# Tuning a nanobody against the helical face of an ESAT-6-like protein

The most distinctive residue at this site is a glutamate in the middle of a helical face, within reach of both CDR1 and CDR3 of the starting nanobody. It belongs to an ESAT-6-like protein from Eubacteriales. All structures and binding verdicts here are computed, and none has been checked by experiment.

Target: MAQGKIIVETAQLDAASAKVGELAGTYKGEYEKLYKLVEELQASWAGADNTAYTTQIEGFRDDFEKMYTLMTDYSDFLKTTAKRYRDTQDERKTAAAKLRTNA

Starting nanobody: QVQLVESGGGSVQAGGSLRLSCAASGSTSSIRYLGWFRQAPGKEREGVAALYVRGGTTYYADSVKGRFTVSLDNAKNTVYLQMNSLKPEDTALYYCAALVKKRIGALRPEPYDYWGQGTQVTVSA

Modelled complex:
Amino acid sequence: MAQGKIIVETAQLDAASAKVGELAGTYKGEYEKLYKLVEELQASWAGADNTAYTTQIEGFRDDFEKMYTLMTDYSDFLKTTAKRYRDTQDERKTAAAKLRTNA
Amino acid sequence: QVQLVESGGGSVQAGGSLRLSCAASGSTSSIRYLGWFRQAPGKEREGVAALYVRGGTTYYADSVKGRFTVSLDNAKNTVYLQMNSLKPEDTALYYCAALVKKRIGALRPEPYDYWGQGTQVTVSA
Repeated sequence: MAQGKIIVETAQLDAASAKVGELAGTYKGEYEKLYKLVEELQASWAGADNTAYTTQIEGFRDDFEKMYTLMTDYSDFLKTTAKRYRDTQDERKTAAAKLRTNA
Repeated sequence: QVQLVESGGGSVQAGGSLRLSCAASGSTSSIRYLGWFRQAPGKEREGVAALYVRGGTTYYADSVKGRFTVSLDNAKNTVYLQMNSLKPEDTALYYCAALVKKRIGALRPEPYDYWGQGTQVTVSA
């Protein structure tokens, strides 16, 4: 039944949310390290004034940042979805409890 | 367009501290980097510290690592340079700069599009 699977899915959704959030943090840390290295390299690099090349490199940073935002948005979505399903289950438990006590 | 106004310069004895401020106004949402540069008499302008606005990553010249800290107050559009353990060789005219275009080179002056007027820092022995 769909209701029985909701309990299992919420635990899986919370676990997936936590894992995606962890991976997002690791991903951000790695590209931040990459761009620190890029800046160190450029400080001694004879072609550092090439506008097209530097624009492309900084454009890759924009792409990494977009992916990070997508990962955190997805992590938040999974967490919110799990909460919504739990809230629905709690409402059903409360309604069922009221029927028993009013009998 | 971006306008930058520095403040906080002055004279201090070696070992002392100063905090520079740079207030940004105008099209500030387009700023990618805020940087601090300095120029001593007879020397070329050099990068001191910079901050990538969107991620908060900071960059420091080797000569100031551990002594200087750059930070940003987004609500006030103000970048700060906290300068501790000052040395006579830190004496220079300090500039705030903003980079709005997609370029790398956070500690190089050439990519920066907008500049402040500068504030003098003098460190006496």

Numbering runs sequentially along each chain, with no antibody scheme applied. That central glutamate is the target's Glu58, and its surroundings include more acids (Glu39, Asp62, Glu65) as well as Arg61. Every mutation is in the binder, and each step is compared with the current lead, initially the starting nanobody.

## The charged and polar contacts

Step 1 is Arg54Ser + Arg108Phe. In CDR2, Arg54 forms salt bridges with the target's Asp62 and Glu65, while Arg108 in CDR3 rests on Gln42 and pairs with Asp49. Following these mutations, the complex shows impaired predicted binding. No reliable pose emerges, perhaps because two positive charges leave an acidic surface at once.

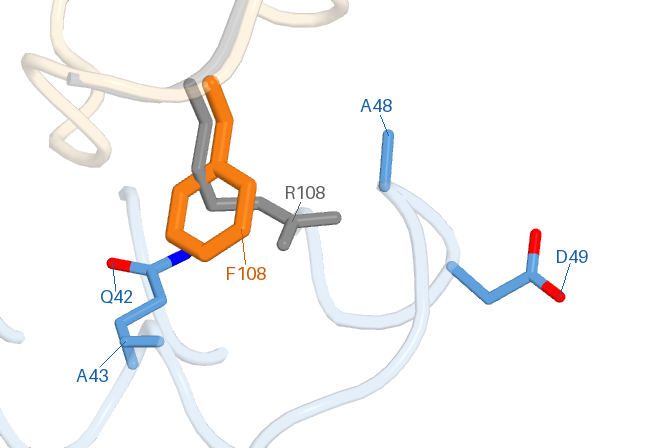
Arg108Phe near the target's Gln42 and Asp49, with the old side chain in gray, the new one in orange and target residues in blue. Each close-up shows one of several predicted models, with close polar atoms joined by dashes; the text goes by what most predictions agree on, which may be fewer bonds.

Step 2 is Tyr33Asp + Tyr52Glu + Arg103Val. Tyr33 hydrogen-bonds to the target's Glu58 and Arg61, Tyr52 lies against Arg61 and Glu65 and hydrogen-bonds to the latter, and Arg103 only grazes Thr51, Thr54 and Glu58. Here's my read on the prediction: probably a loss in affinity. The placement becomes uncertain, and I suspect the new carboxylates are repelled by the target's own.

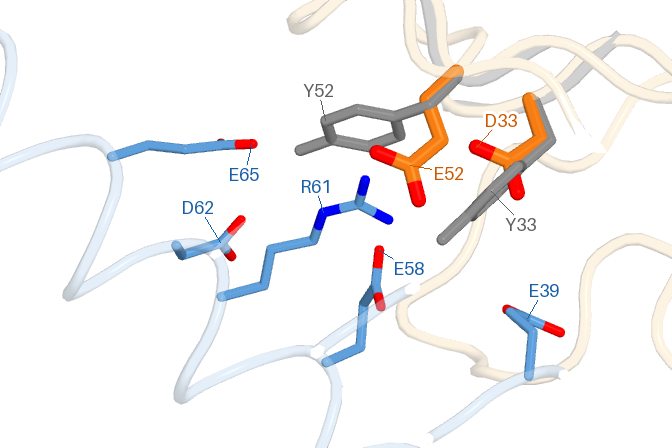
Tyr52Glu + Tyr33Asp, laid onto the earlier pose, near the target's Glu58, Arg61 and Glu65.

Step 3, Tyr33Arg, replaces only the tyrosine that bonds to Glu58 and Arg61. It has essentially no effect on predicted binding, and the lead stays. The arginine hardly reaches the target's Glu39 and Glu58. CDR2 loses polar contacts with Glu65 but gains packing there and hydrogen bonds to Lys28 and Glu32, so the changes may cancel.

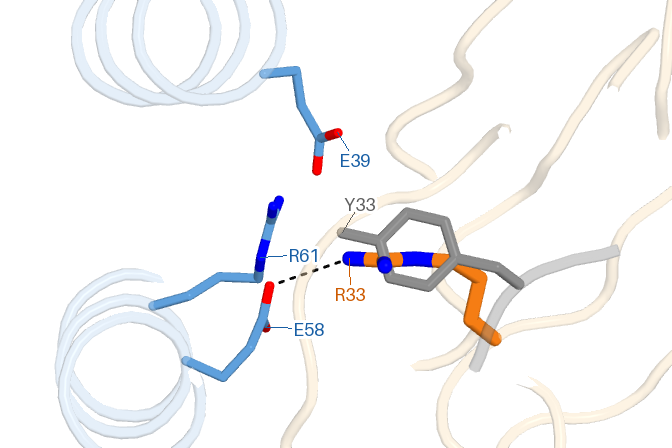
Tyr33Arg beside the target's Glu39, Glu58 and Arg61.

Step 4, Arg103Ile, changes the residue that skims Thr51, Thr54 and Glu58. With it, the binder appears in the model to bind less tightly, and it has no dependable pose. Such light contacts don't explain the loss, though a greasy side chain may suit this polar spot poorly.

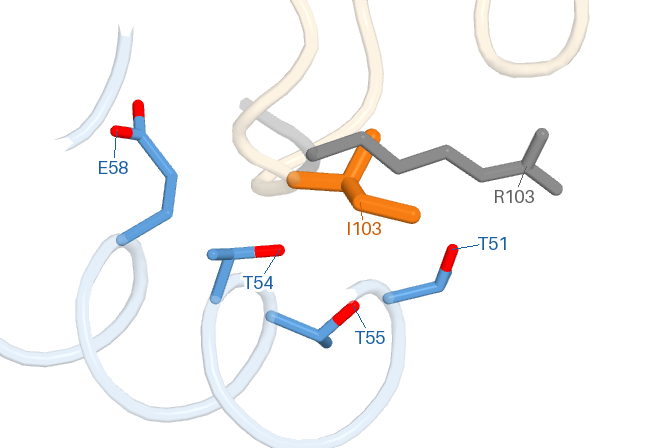
Arg103Ile near the target's Thr51, Thr54, Thr55 and Glu58.

Step 5 is Thr57Ala + Arg103Asp + Ala106Tyr. Thr57 leans on the target's Lys36, Arg103 has the same glancing contacts, and Ala106 hydrogen-bonds through its backbone to Glu39. Following the triple mutation, computed binding is impaired. Without a trustworthy pose, I can't assign blame among the three.

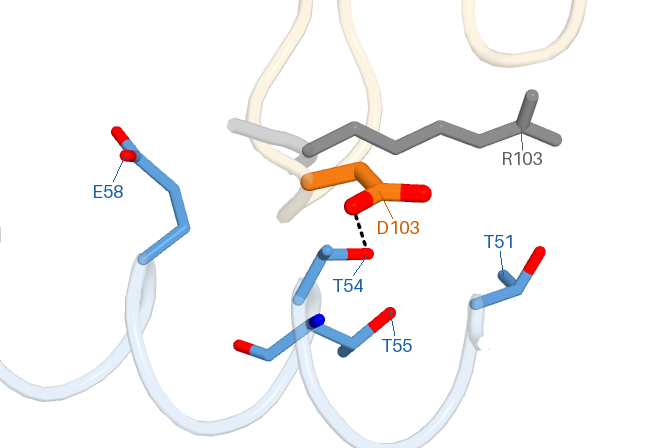
Arg103Asp with the target's Thr51, Thr54, Thr55 and Glu58.

Step 6 is Tyr52Arg + Ile104Glu + Gly105Arg. Tyr52 covers Arg61 and Glu65, Ile104 nestles among the target's Val38, Gln42, Thr54, Ile57 and Glu58, and the Gly105 backbone bonds to Glu39. My read on the model is a probable loss in affinity. The binder finds no clear placement. Burying a carboxylate in the partly hydrophobic seat of Ile104 is a plausible cause, though untested alone.

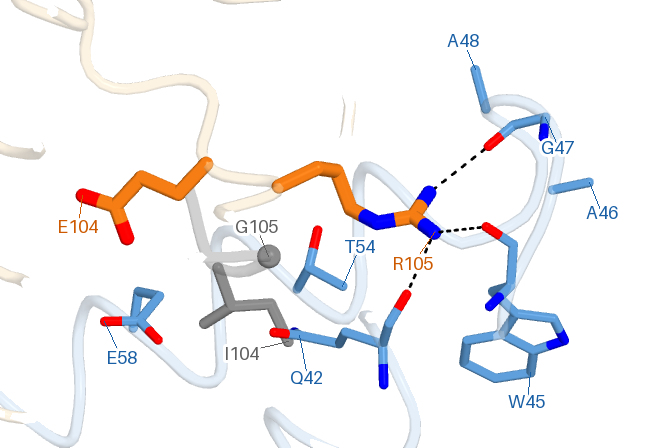
Ile104Glu + Gly105Arg near the target's Gln42, Trp45, Thr54 and Glu58.

Step 7 is Arg32Lys, at a CDR1 residue that packs against Glu58 and forms salt bridges with both Glu58 and Asp62. The mutation weakens predicted binding and leaves the pose unresolved. Since the charge is kept, I infer that arginine's reach and broad guanidinium group matter for spanning the two acids.

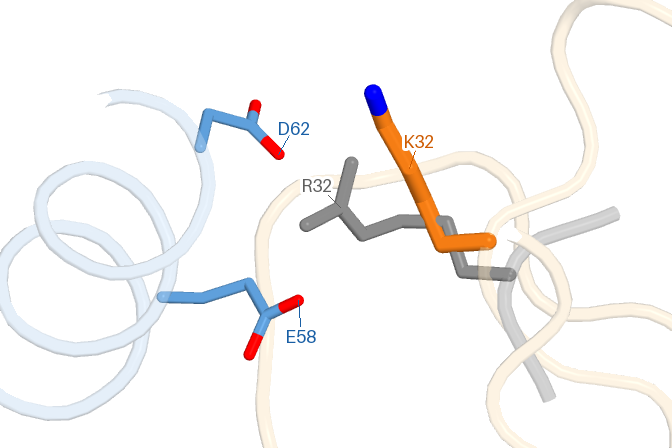
Arg32Lys beside the target's Glu58 and Asp62.

## CDR2 and the Arg61 flank

Step 8 is Tyr52Phe + Leu99Lys. Tyr52 packs on Arg61 and Glu65, with a hydrogen bond to Glu65, and Leu99 has no regular contact with the target. With this pair, the binder is predicted to bind more tightly, and it becomes the current lead.

Phe52 keeps the packing without the hydrogen bond, and Lys99 stays out of contact. Elsewhere, Arg32 gains a bond to the Glu58 backbone and the Gly55 backbone reaches Lys28. Arg54 trades its Glu65 salt bridge for packing, and Ile104 slips off the target's Ile57. The hydroxyl at 52 looks dispensable, but either mutation could be behind the gain.

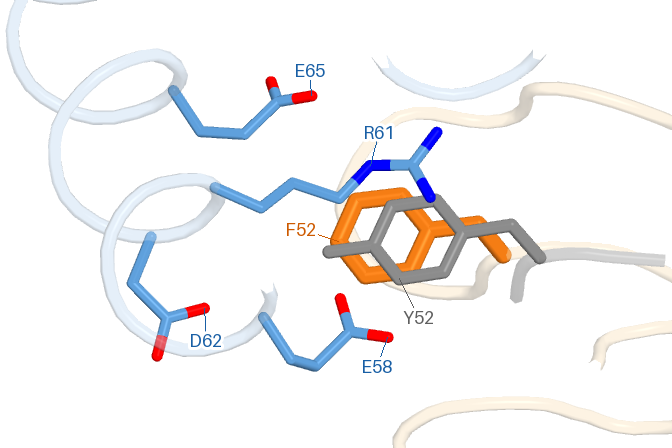
Tyr52Phe near the target's Arg61 and Glu65.

Step 9 is Gly55Glu + Arg103Lys. Gly55 makes that backbone bond to the target's Lys28, and Arg103 now just brushes Glu58. Following these mutations, the complex shows impaired binding in the model, with no credible pose. The CDR2 turn may need glycine's flexibility, or the new acid may sit badly near the target's glutamates, but the lysine could also contribute.

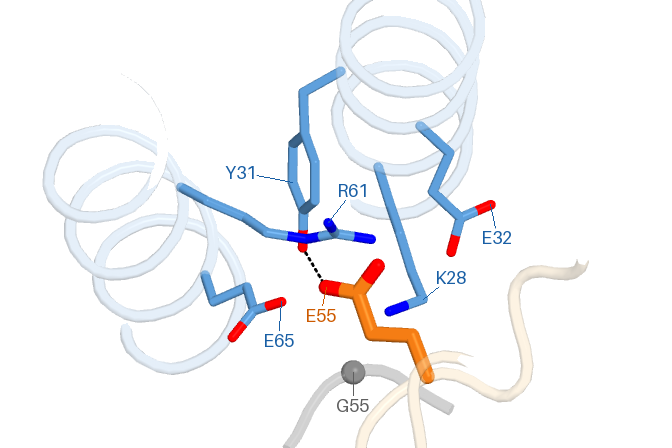
Gly55Glu near the target's Lys28, Glu32 and Glu65.

Step 10 is Arg54Lys + Thr57Ala + Arg103Asp. In the current lead, Arg54 pairs with Asp62 and packs on Glu65, Thr57 hydrogen-bonds to Glu32 and Arg61, and Arg103 brushes Glu58. Here's my read on the computed result: probably a gain in affinity. All three are carried forward.

Lys54 retains only the Glu65 packing, and Ala57 rests on Glu32. Asp103 hydrogen-bonds to the target's Thr54, and the Gly105 backbone picks up Gln42. A short polar residue at 103 may help seat CDR3. Two of these mutations were also in step 5, so their value seems to depend on the surrounding sequence.

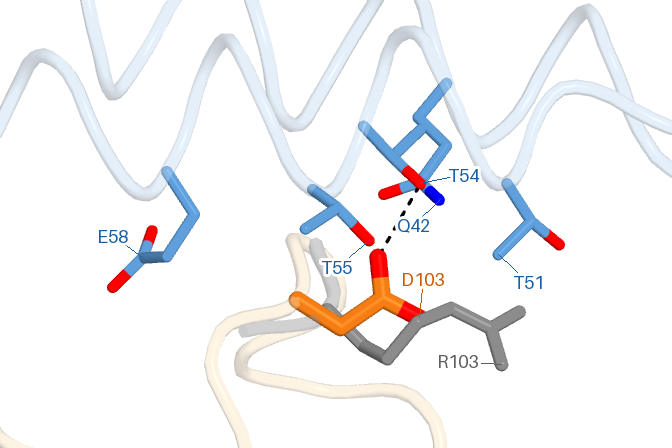
Arg103Asp among the target's Gln42, Thr54, Thr55 and Glu58.

## The CDR3 loop and its CDR2 neighbors

Step 11 is Lys102Arg + Ile104Met + Gly105Ala. Lys102 forms a salt bridge with Asp62, Ile104 now touches Tyr35, Val38, Glu39, Gln42, Thr54, Ile57 and Glu58 of the target, and the Gly105 backbone bonds to Glu39 and Gln42. The combination sharply weakens predicted binding, and no firm pose remains. Each swap is chemically mild, which suggests that this stretch depends on exact shape.

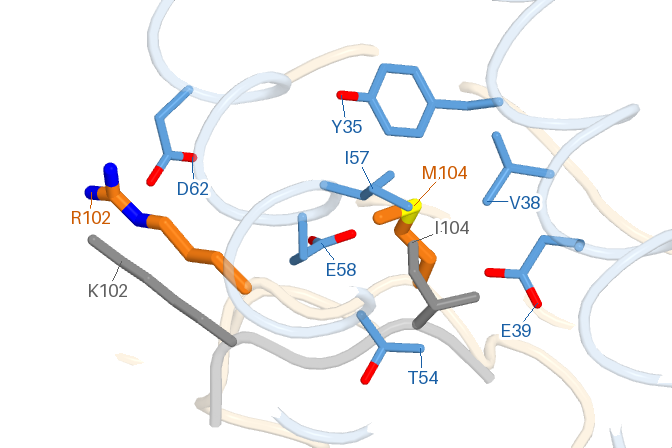
Ile104Met + Lys102Arg, laid onto the earlier pose, near the target's Val38, Ile57, Glu58 and Asp62.

Step 12 is Ala57Thr + Lys102Gly, changing the binder's contact with Glu32 and its salt bridge to Asp62. With these mutations, the binder is expected to bind far less tightly. Its position can't be pinned down. Earlier leads tolerated threonine at 57, so I lean toward the missing lysine as the cause, perhaps along with a floppier loop.

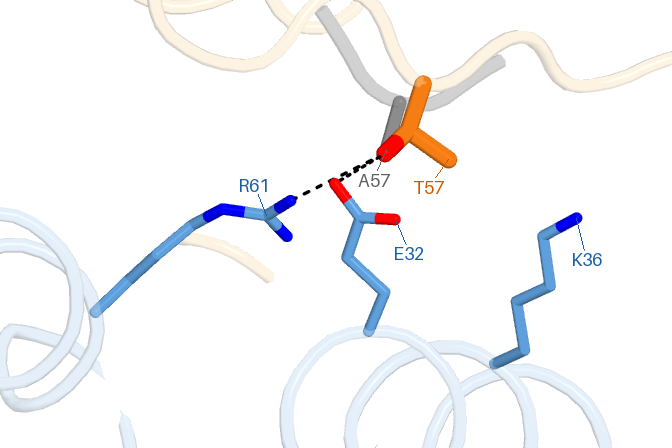
Ala57Thr near the target's Glu32, Lys36 and Arg61.

Step 13 is Phe52Ile + Asp103Arg + Arg108Glu. Phe52 packs on Arg61 and Glu65, Asp103 bonds to Thr54, and Arg108 only skims Gln42. Following the three mutations, modelled binding is severely impaired, without a convincing pose. Losing the flat ring, losing the Thr54 bond and adding an acid at 108 could each play a part.

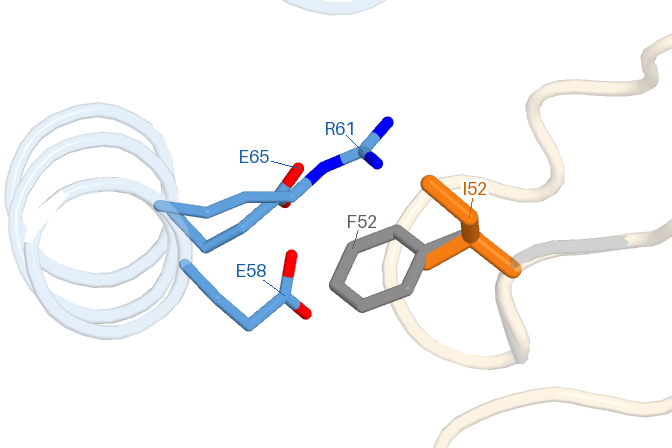
Phe52Ile, laid onto the earlier pose, beside the target's Glu58, Arg61 and Glu65.

Step 14 is Ala57Arg alone, where the binder's alanine sits against the target's Glu32. My read on this prediction is probably a large loss in affinity. No believable pose comes out. A salt bridge to Glu32 might seem available, but the target's Lys36 and Arg61 are also close, so a long cation likely meets crowding and repulsion.

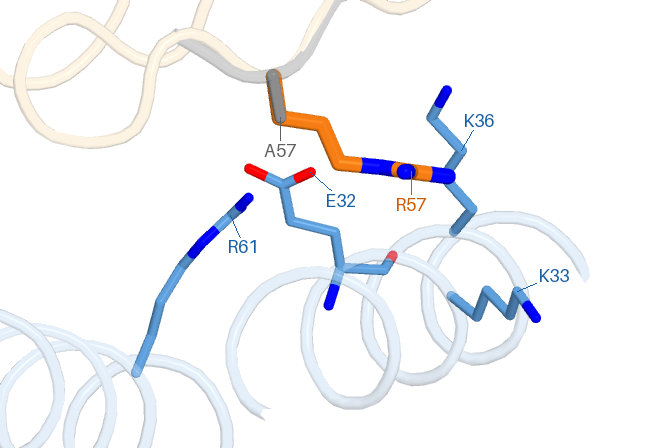
Ala57Arg, laid onto the earlier pose, among the target's Glu32, Lys33, Lys36 and Arg61.

Step 15 is Pro111Gln, at a CDR3 position with no lasting target contact. It improves predicted binding and joins the current lead. Gln111 doesn't contact the target either, but Lys102 now packs on Gly59, while Asp103 packs on Thr54 and bonds to the Thr55 backbone. The effect is presumably indirect, with the loop settling better once proline's constraint is gone.

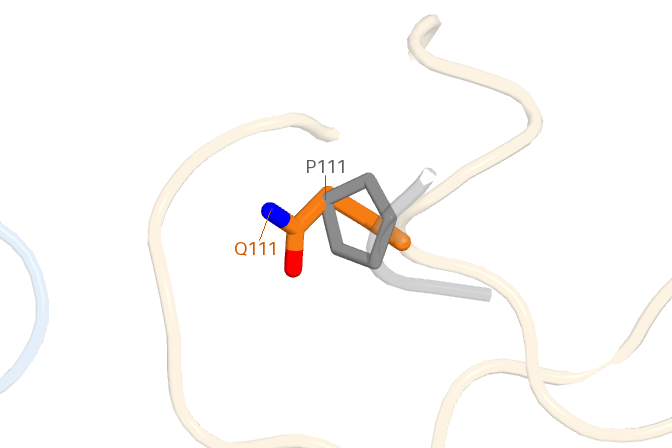
Pro111Gln, with no target residue close enough to be drawn.

Step 16 is Ala57Asn + Arg108Lys. Ala57 packs on Glu32, and Arg108 at this point packs on Gln42. With this pair, the binder appears much more weakly bound in the model. Asn57 keeps the Glu32 contact and adds a hydrogen bond to Arg61, whereas Lys108 leaves Gln42 and just grazes Ala43. The lost packing may matter, but these contacts hardly account for so large a drop.

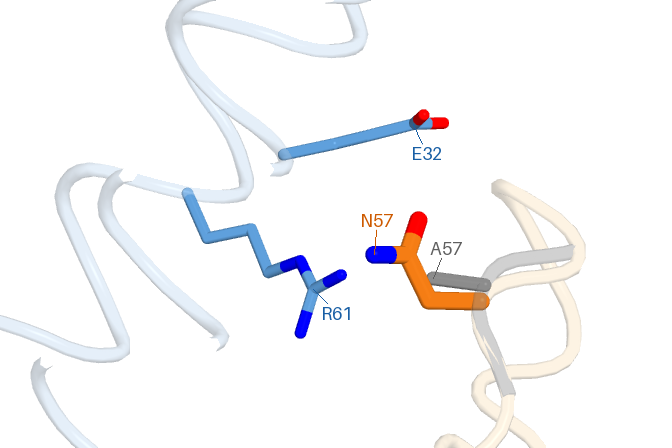
Ala57Asn beside the target's Glu32 and Arg61.

## Around Glu39, Gln42 and Glu58

Step 17 is Phe52Glu + Ile104His + Ala106Leu. Phe52 lies on Arg61 and Glu65, Ile104 fills its seat around the target's Val38 and Ile57, and the Ala106 backbone bonds to Glu39. Following these mutations, the complex shows badly impaired predicted binding and no well-defined pose. An acid next to Glu65 and a polar ring in the isoleucine's place are both reasonable suspects.

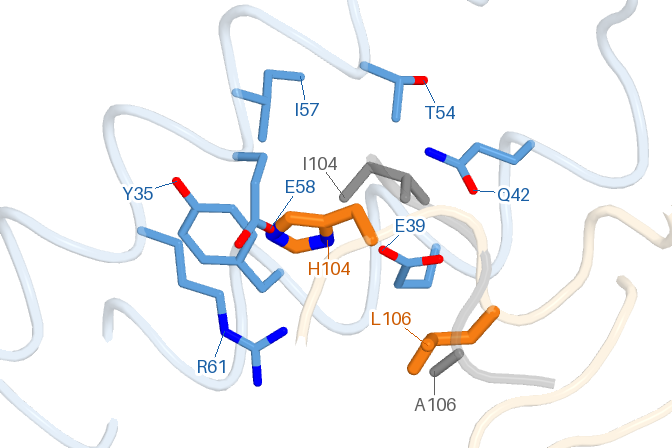
Ile104His + Ala106Leu near the target's Tyr35, Glu39, Ile57 and Glu58.

Step 18 is Ala106Tyr + Arg108Val. Ala106 offers only its backbone bond to Glu39, and Arg108 packs on Gln42. Here's my read on the model: probably a gain in affinity. This variant becomes the current lead.

Tyr106 keeps the backbone bond, packs on Glu39 and Glu58, and hydrogen-bonds to Glu58. Val108 maintains the Gln42 contact, Ile104 shifts from Tyr35 to Trp45, and the Leu107 backbone bonds to Glu39. Arg32 loses its bond to the Glu58 backbone, and Lys102 leaves Gly59. The tyrosine plausibly helps by bridging the two glutamates, although valine may share the credit. Tyr106 was in step 5 too, so context again seems to matter.

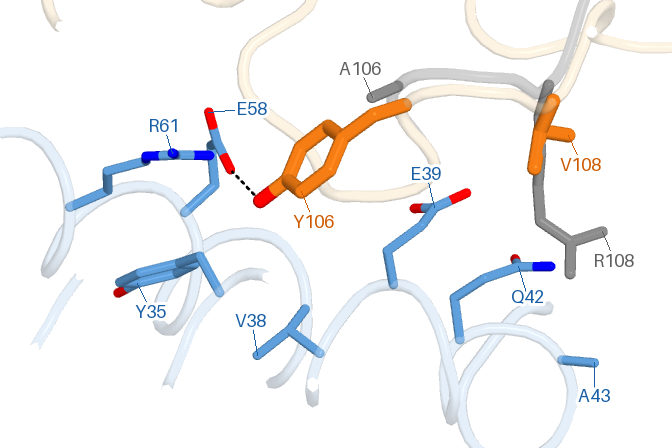
Ala106Tyr + Arg108Val near the target's Glu39, Gln42 and Glu58.

Step 19, Tyr106Phe, removes only the hydroxyl from the ring that packs on Glu39 and Glu58 and bonds to the latter. It greatly weakens predicted binding. Phe106 holds on to Glu39 but loses Glu58 altogether, and Arg32 and Lys102 stop packing on Glu58 as well. I infer that this hydroxyl, unlike the one at 52, helps organize the center of the interface.

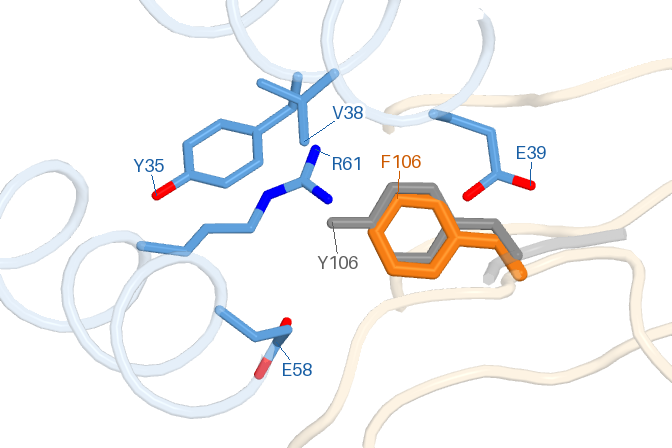
Tyr106Phe near the target's Glu39, Glu58 and Arg61.

## The whole interface

The best design overall comes from step 18 and carries Tyr52Phe + Arg54Lys + Thr57Ala + Leu99Lys + Arg103Asp + Ala106Tyr + Arg108Val + Pro111Gln. Its predicted binding is far better than that of the starting nanobody, and its interface is modelled with confidence.

Final nanobody: QVQLVESGGGSVQAGGSLRLSCAASGSTSSIRYLGWFRQAPGKEREGVAALFVKGGATYYADSVKGRFTVSLDNAKNTVYLQMNSLKPEDTALYYCAAKVKKDIGYLVPEQYDYWGQGTQVTVSA

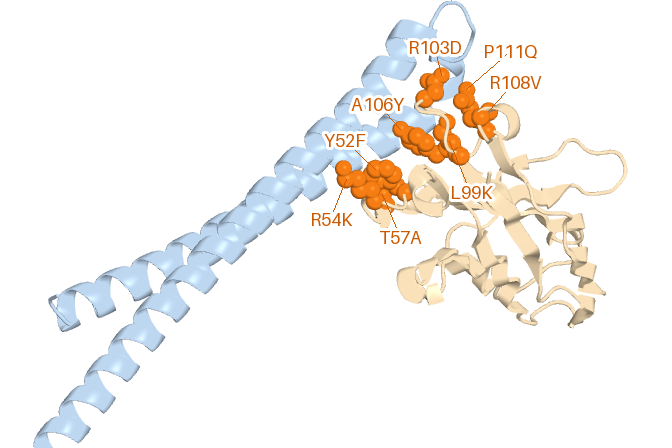
The final complex, with the target in pale blue, the binder in pale orange and side chains that differ from the start as orange spheres.

The predictions favor a binder that surrounds the target's Glu58 with well-placed partners. The clearest needs are arginine at binder position 32, spanning Glu58 and Asp62, and tyrosine at 106, with its hydroxyl on Glu58. Lys102 adds a salt bridge to Asp62. Tyr33 bonds to Glu58 and Arg61, though arginine did about as well there in the starting design.

In CDR3, the models favor isoleucine at 104 against the target's Val38, Trp45 and Ile57, a glycine at 105, and backbone bonds from 106 and 107 to Glu39. Aspartate at 103 suits Thr54 in the later leads, valine at 108 is enough to cover Gln42, and glutamine is preferred to proline at 111. In CDR2, they favor an aromatic ring at 52 over Arg61 and Glu65, glycine at 55 and a small residue at 57.

The single mutations that the predictions warn against are lysine at 32, arginine at 57, isoleucine at 103 and phenylalanine at 106. They also disfavor acids at 33, 52 and 55 and replacements at 102, 104 and 105, although that evidence comes only from combined mutations. On this acidic face, the models reward the shape and placement of a side chain more consistently than positive charge alone.